The binding site on this target, a Knr4/Smi1-like domain-containing protein from a plant metagenome, poses a problem of mixed chemistry. Its helices expose leucines and alanines among charged and polar side chains, next to a loop with accessible backbone. A binder has to cover the greasy surface without stranding polar groups away from water or a partner.

Target sequence: MIPAFRHLSPVAPDKLARVLQAWPDVPDDYLLFLAEYGAGSVADDCLVLYGGLIAPQEIYGDAHGVEPLLLLGDDLQGLCIAFDTRDATVVEVDPTNRHVERVADTFTEFIHAYLQEPG

The starting design is an 84-residue minibinder that faces the site with a β-sheet, and every mutation is made in this binder.

Starting sequence: QNVSIEVDEDALNRILEGDEDAEVDITVNVDIDGETRTFTATFKGSEEFALIEKFDVGDERYVLFLFIIIEGNSYTFVWKIIKR

Here is the predicted structure of the unmutated complex.
């Protein structure tokens, strides 16, 4: 068991189906991660992973400035985490000004940063 | 990579029409590099259908995800094969 993932619950098949329906080209590693480890709290609330992908319109009411993004979670400190569907990179989104910053090239790279112990 | 799906269409249509007691077996054939792998699962009208199967072809490992999306009276199979 990986300590950082101990509070995750595997995502149910119906939710996996909706992820694939929403984004047929969803990254393989993300889909496998949801199926195997799932969603919930990562590294004791350093990150919350959703049980699927959320369109920006559902949270912000519109997608201005963030149209290609699908939200996968949040860091509980005011930033959302998303995929940029144009290149499958992982980005941070500040919902107050919709500033977007790339933080990883793949979901695996992103989530493995949480395996490091805090200094 | 080729995926073919075998299902009794009359039985599936009963489920699409709302018969929660209806069931149908869905057979999925996956062909990779000339080798065929076959998976069968039961779709029950009271539940959503999902098939997730791990398999090998030669030294390569794969995962098949296959689902049915129902919208009104129509359906679509959605699937993805991932090489691990």
């Amino acid at each position: 068991m990986i300590p950082a993932f101990r509070h995750l619950s595997p995502v149910a098949p119906d939710k996996l189906a909706r992820v694939l329906q929403a984004w047929p080209d969803v990254p393989d590693d993300y889909l496998l991660f949801l199926a195997e480890y799932g969603a919930g709290s990562v590294a004791d609330d350093c990150l919350v992973l959703y049980g699927g992908l959320i369109a920006p319109q559902e949270i912000y009411g519109d997608a201005h400035g963030v149209e290609p993004l699908l939200l996968l979670g949040d860091d509980l400190q005011g930033l959302c985490i998303a995929f940029d569907t144009r290149d499958a990179t992982v980005v941070e989104v500040d919902p107050t000004n919709r500033h977007v910053e790339r933080v990883a090239d793949t979901f695996t790279e992103f989530i493995h940063a949480y395996l490091q112990e805090p200094g | 990579q080729n995926v073919s799906i075998e299902v009794d269409e009359d039985a599936l249509n009963r489920i699409l029409e709302g018969d929660e007691d209806a069931e149908v077996d869905i057979t999925v054939n996956v062909d990779i590099d000339g080798e065929t792998r076959t998976f069968t699962a039961t779709f029950k009208g009271s539940e959503e259908f999902a098939l997730i199967e791990k398999f090998d072809v030669g030294d390569e490992r794969y995962v098949l995800f296959l689902f049915i999306i129902i919208e009104g009276n129509s359906y679509t199979f959605v699937w993805k094969i991932i090489k691990r």

All structures here are computed, and every statement about binding comes from a prediction of the interface, not a measurement.

## Design 1: position 67

Q: What is the effect of proline in place of Phe67, on strand 5?

A: The design is expected to be a weaker binder. Phe67 lies against the target's Pro13, Leu16, Ala17 and Leu20, and with proline no reliable binding arrangement emerges. Proline removes the aromatic ring and a backbone NH, so both packing and strand pairing may suffer.

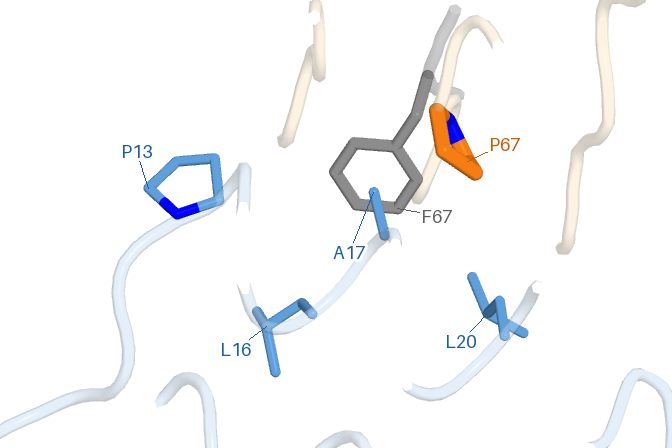
Proline in place of Phe67, with the old side chain gray, the new one orange, and target residues Pro13, Leu16, Ala17 and Leu20 blue. Throughout, dashed lines are the polar contacts of just the one model drawn; some don't hold up in repeat predictions, and the text doesn't count them.

## Design 2: position 63

Q: How does serine in place of Val63, on strand 5, fare?

A: Predicted binding is about the same, and the parent sequence stays. Valine rests on the target's Leu32, which serine only grazes, while the binder's Phe65 gains contact with target Leu16. The valine's packing seems to contribute little, or to be easily offset.

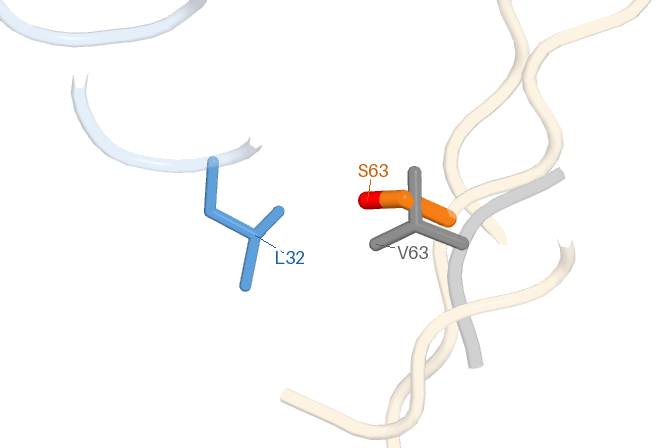
Serine in place of Val63, beside target Leu32.

## Design 3: position 71

Q: What follows from lysine in place of Glu71, on strand 5?

A: Expected binding is essentially unchanged, and the mutation is not kept. Glutamate hydrogen-bonds to the target's Gln21, whereas lysine finds no lasting partner. That bond may be worth little here because water can replace it.

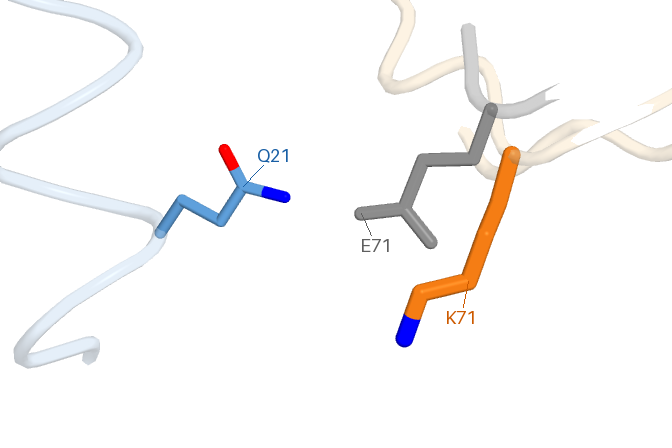
Lysine in place of Glu71, near target Gln21.

## Design 4: position 82

Q: What happens with leucine in place of Ile82, on strand 6?

A: A weaker binder is expected. Isoleucine fits against the target's Asp28 and Leu32, but with leucine the binder's placement becomes uncertain. The two are isomers, so shape probably matters: isoleucine branches at the β-carbon, which suits a strand and positions its bulk differently.

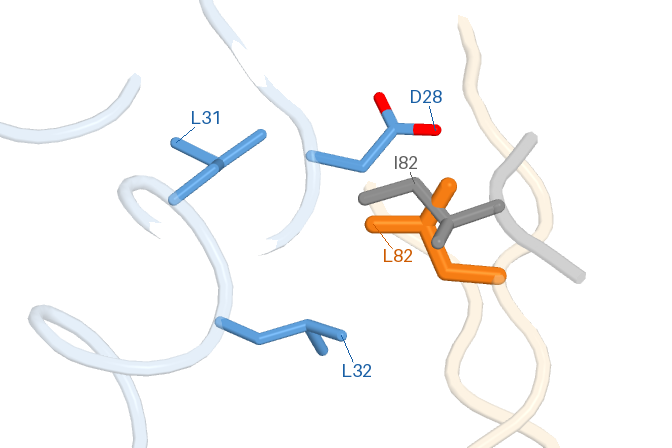
Leucine in place of Ile82, with target Asp28, Leu31 and Leu32.

## Design 5: positions 67 and 82

Q: What about arginine in place of Phe67 together with leucine in place of Ile82?

A: This design is expected to be a much weaker binder. It cannot be placed with confidence, leaving the hydrophobic contacts of both positions in doubt. A charge facing the target's Leu16 and Leu20 plausibly adds to the cost of the leucine mutation, although arginine is not tested alone.

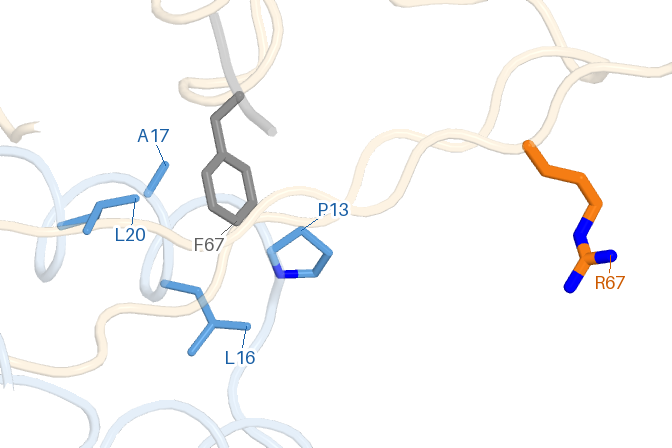
Arginine in place of Phe67, laid onto the earlier design's pose, with target Pro13, Leu16, Ala17 and Leu20.

## Design 6: position 50

Q: What is the effect of serine in place of Ala50, on strand 4?

A: The design is expected to be a stronger binder and becomes the parent sequence. Alanine sits against the target's Pro13, which serine only brushes. Meanwhile the binder's Phe65 gains contact with target Leu16, and its Lys80 with target Val26. The benefit may come from a small resettling of the sheet more than from the hydroxyl itself.

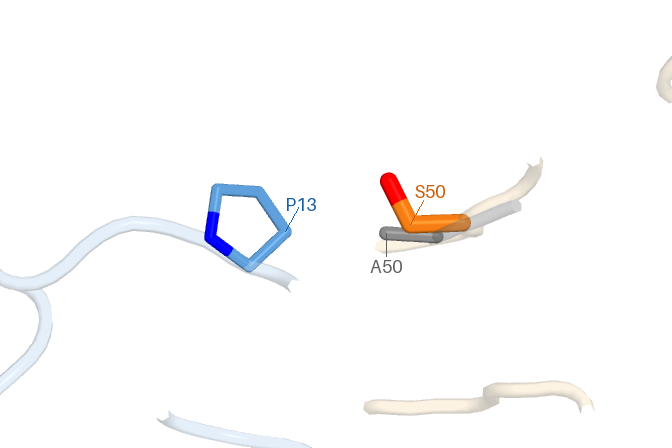
Serine in place of Ala50, beside target Pro13.

## Design 7: positions 71 and 82

Q: How does lysine in place of Glu71 fare alongside leucine in place of Ile82?

A: The prediction is a much weaker binder. In the parent sequence, Glu71 bonds to target Gln21 and Ile82 meets target Asp28, Leu31 and Leu32; the new design has no dependable placement. The earlier single mutations make leucine the likelier cause, but they were made without Ser50 and do not explain the size of this loss.

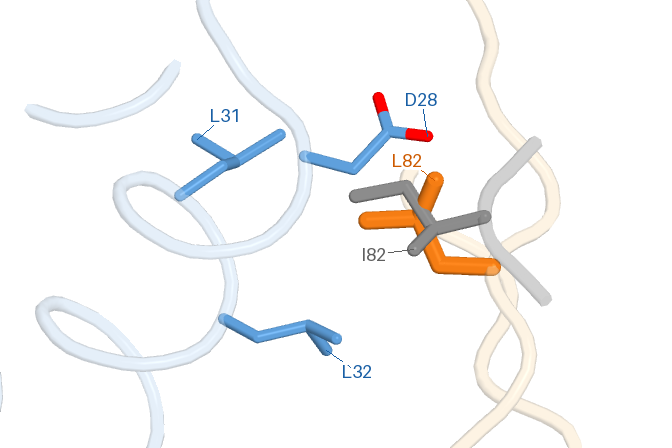
Leucine in place of Ile82, near target Asp28, Leu31 and Leu32.

## Design 8: position 67

Q: What happens with tryptophan in place of Phe67?

A: It is expected to make a much weaker binder. Phenylalanine's fit among the target's Pro13, Leu16, Ala17 and Leu20 gives way to an uncertain complex. Tryptophan is also aromatic, but its larger double ring may not fit. Together with proline and arginine, it suggests that this patch selects for both shape and nonpolar character.

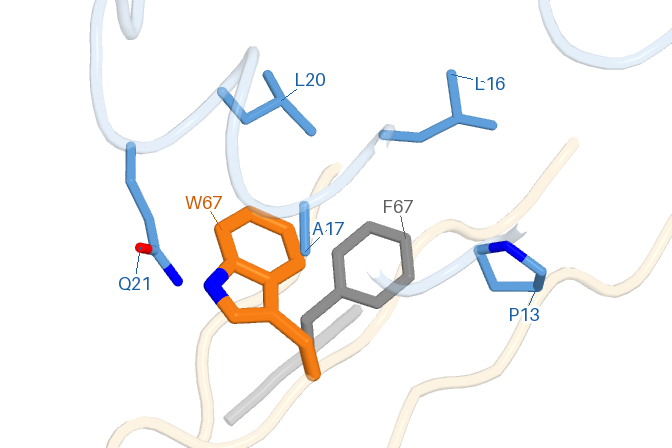
Tryptophan in place of Phe67, with target Pro13, Leu16, Ala17, Leu20 and Gln21.

## Design 9: positions 48 and 50

Q: What follows from alanine in place of Glu48, in a loop, plus threonine in place of Ser50?

A: A much weaker binder is expected. Position 48 only skims the target's Asp14 either way. Threonine, with its extra methyl group, restores packing against target Pro13, while the binder's Lys80 loses its packing against target Val26. This may undo the resettling that came with serine, but the two mutations' effects cannot be separated.

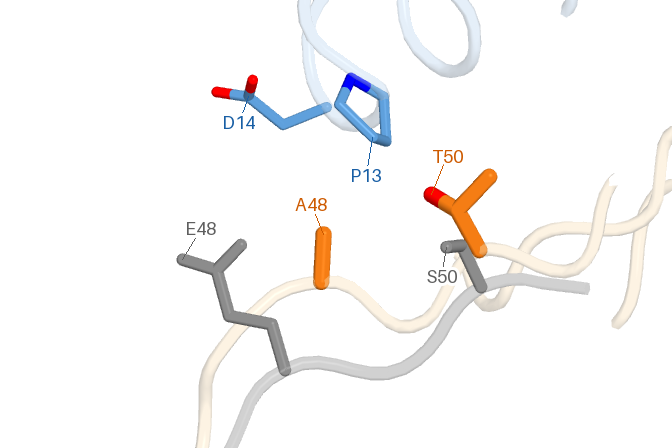
Threonine in place of Ser50 and alanine in place of Glu48, with target Pro13 and Asp14.

## Design 10: positions 78 and 80

Q: What about glycine in place of Val78 and arginine in place of Lys80, both on strand 6?

A: The design is expected to be a much weaker binder. Glycine gives up valine's light touch on target Leu20. Arginine keeps lysine's contact with target Leu20, its salt bridge to Asp28 and its hydrogen bond to the Val26 backbone, and adds one to the Pro24 backbone. However, it loses packing against target Val26, Asp28 and Leu31.

Elsewhere, the binder's Phe67 leaves target Pro13 and Leu16 and its Glu71 releases target Gln21, although its Glu48 gains a salt bridge to target Arg18. A strand loosened by glycine or displaced by the bulkier arginine could explain the shift.

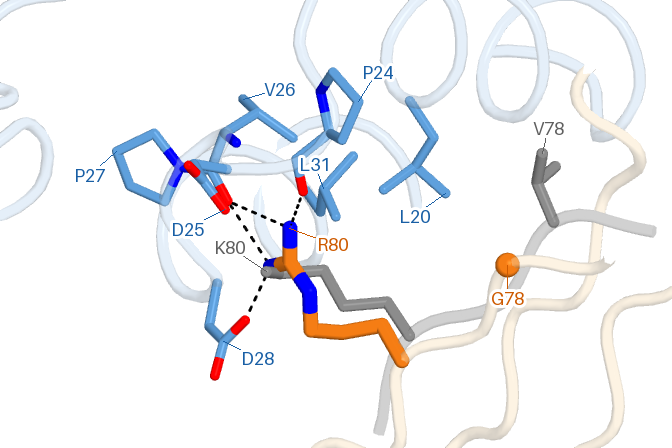
Arginine in place of Lys80 and glycine in place of Val78, with target residues including Leu20, Pro24, Val26 and Asp28.

## Design 11: positions 61 and 76

Q: What is the effect of glutamate in place of both Arg61, on strand 5, and Thr76, on strand 6?

A: A stronger binder is expected, and both mutations enter the parent sequence. Neither position holds a steady contact with the target before or after, so contacts do not explain the gain, and neither mutation can be credited alone.

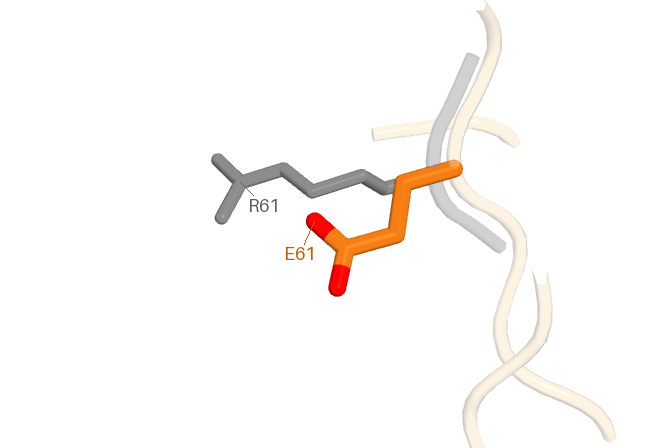
Glutamate in place of Arg61, with no target residue close enough to draw.

## Design 12: position 65

Q: How does histidine in place of Phe65, on strand 5, fare?

A: The result is expected to be a much weaker binder. Phe65 covers the target's Leu31, Leu32 and Ala35, and with histidine no convincing complex is found. The smaller, more polar ring is probably a poor match for side chains that offer it no hydrogen bonds.

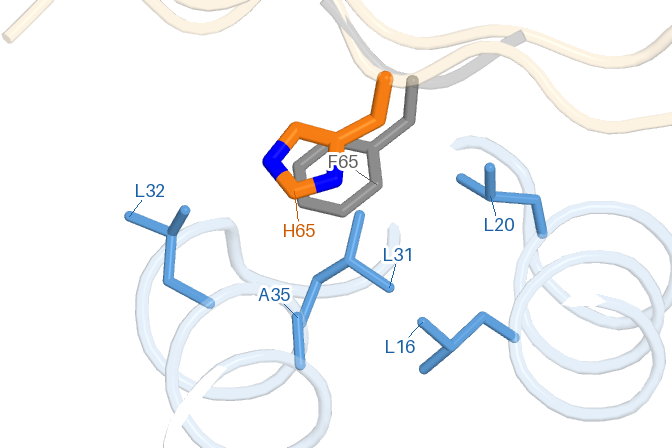
Histidine in place of Phe65, with target Leu16, Leu20, Leu31, Leu32 and Ala35.

## Design 13: positions 67 and 84

Q: What happens with tryptophan in place of Phe67 plus aspartate in place of Arg84, the C-terminal residue?

A: Predicted binding is much weaker. In the parent sequence, Phe67 fills its hydrophobic patch and Arg84 forms a salt bridge with target Glu36; the new design settles into no trustworthy position. Aspartate could repel that glutamate, but tryptophan alone already brings a large loss, so aspartate's share is unknown.

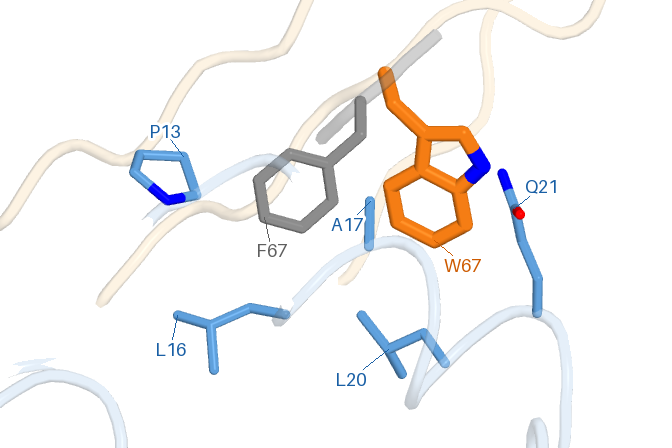
Tryptophan in place of Phe67, near target Pro13, Leu16, Ala17, Leu20 and Gln21.

## Design 14: position 84

Q: What follows from serine in place of Arg84?

A: This is expected to be a weaker binder. The salt bridge to target Glu36 disappears, and the short, neutral serine makes only glancing contact with target Leu32. A long, positive side chain appears useful at this acidic edge of the site.

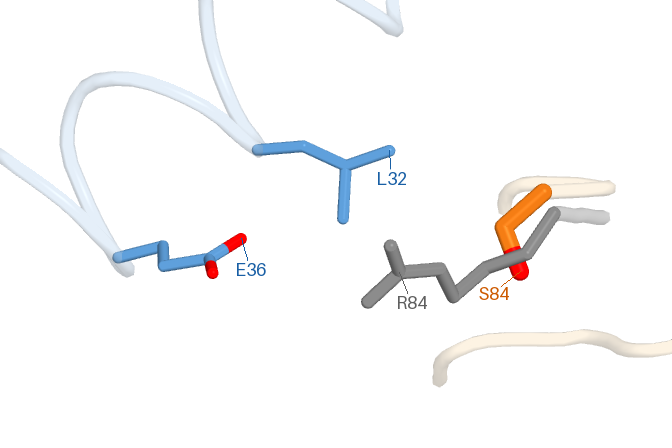
Serine in place of Arg84, with target Leu32 and Glu36.

## Design 15: position 77

Q: What about leucine in place of Phe77, on strand 6?

A: The design is expected to be a stronger binder and becomes the parent sequence. Neither side chain steadily touches the target, but polar contacts appear elsewhere: binder Glu48 hydrogen-bonds to the backbone of target Asp14, binder Glu71 forms a salt bridge with target Arg18, and binder Glu76 hydrogen-bonds to target Gln21. The binder's Lys80 loses packing against target Val26.

Side chains alternate faces along a strand, so position 77 probably points into the binder's core, where a smaller residue may let the sheet adjust.

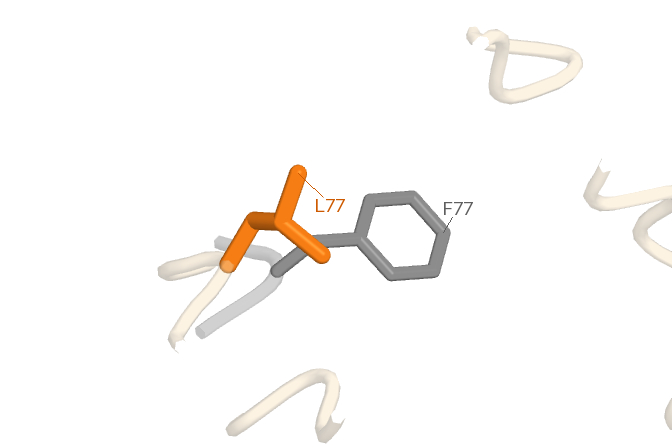
Leucine in place of Phe77, with no target residue near enough to show.

## Design 16: positions 6 and 63

Q: How does asparagine in place of Glu6, on strand 1, fare with threonine in place of Val63?

A: The design is expected to bind about as well as the parent sequence, which is retained. Position 6 has no lasting target contact either way. Threonine loosens the contact with target Leu32, while the binder's Glu48 gains packing against target Asp14. As with serine, position 63 seems to tolerate a small polar residue.

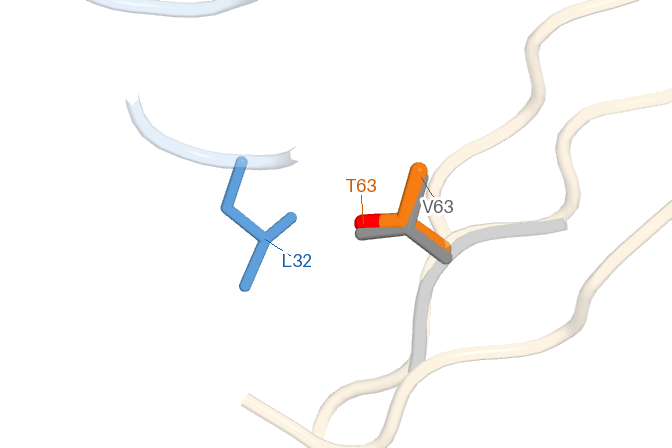
Threonine in place of Val63, beside target Leu32.

## Design 17: positions 69 and 71

Q: What is the effect of valine in place of Ile69 and arginine in place of Glu71, both on strand 5?

A: A weaker binder is expected. Valine keeps isoleucine's contact with target Gln21 but no longer reaches target Ala17. Arginine loses glutamate's salt bridge to target Arg18 and its hydrogen bond to target Gln21. Either mutation could be responsible: lysine at 71 makes little difference in the starting design, but there Glu71 has no salt bridge to lose.

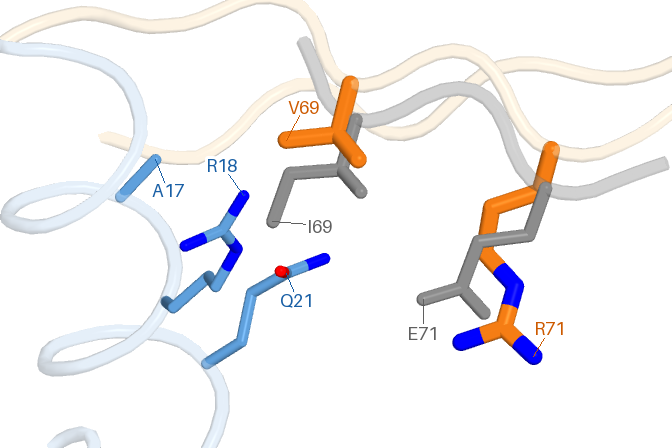
Valine in place of Ile69 and arginine in place of Glu71, with target Ala17, Arg18 and Gln21.

## Design 18: position 80

Q: What happens with asparagine in place of Lys80?

A: The design is expected to be a weaker binder. Asparagine still meets target Leu20 and bonds to the backbone of target Pro24, but lysine's salt bridge to target Asp28 and bond to the target's Val26 backbone are gone. Packing also shifts: binder Val63 and Phe65 pick up target Asp28 while leaving target Leu32 and Ala35, respectively. Binder Lys54 reaches target Leu32, and binder Ile69 leaves target Gln21. Lysine's reach and charge probably help hold the sheet in position.

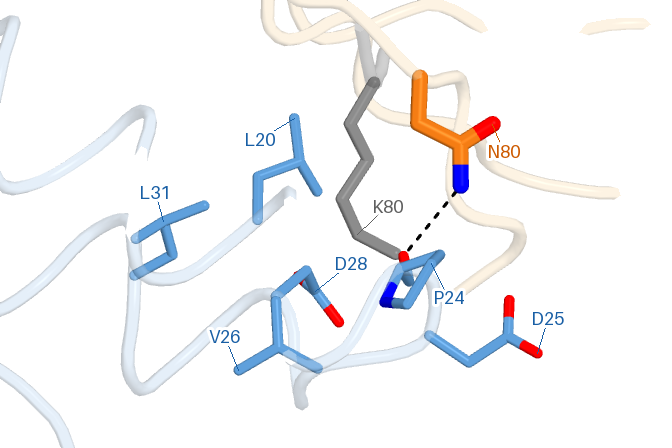
Asparagine in place of Lys80, with target residues including Leu20, Pro24, Val26 and Asp28.

## What this target wants

The best design overall is design 15, which is expected to be a much stronger binder than the start. It carries serine in place of Ala50, glutamate in place of both Arg61 and Thr76, and leucine in place of Phe77, and its interface is confidently predicted.

Final sequence: QNVSIEVDEDALNRILEGDEDAEVDITVNVDIDGETRTFTATFKGSEEFSLIEKFDVGDEEYVLFLFIIIEGNSYELVWKIIKR

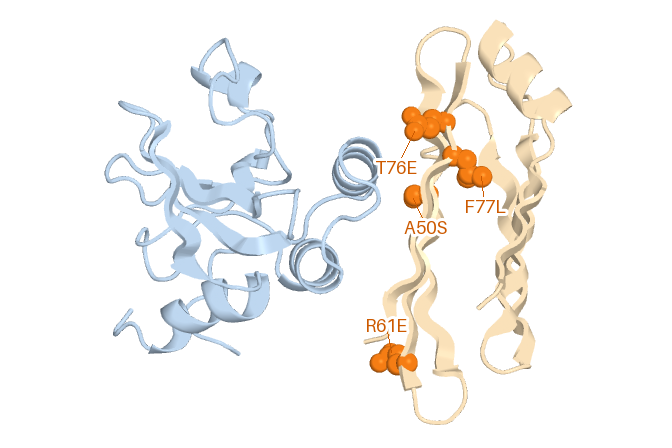
The final complex, with the target pale blue, the binder pale orange, and side chains that differ from the start as orange spheres.

The predictions favor a closely fitted hydrophobic center on the binder: Phe67 against target Pro13, Leu16, Ala17 and Leu20; Phe65 against target Leu31, Leu32 and Ala35; and β-branched Ile82 against target Asp28, Leu31 and Leu32. Around it, they favor long positive side chains, with Lys80 for the target's Asp28 and loop backbone and Arg84 for its Glu36. Keeping the binder's Ile69 and Glu71 near target Ala17, Arg18 and Gln21 is supported only as a pair, while binder position 63 accepts small polar residues.

The predicted gains come from binder positions with little or no direct contact when mutated: serine at 50, leucine at 77, and the glutamates at 61 and 76 together. The predictions therefore favor adjusting the surroundings while preserving the center, and avoiding proline, tryptophan or probably arginine at 67, histidine at 65, leucine at 82, and short neutral side chains at 80 and 84.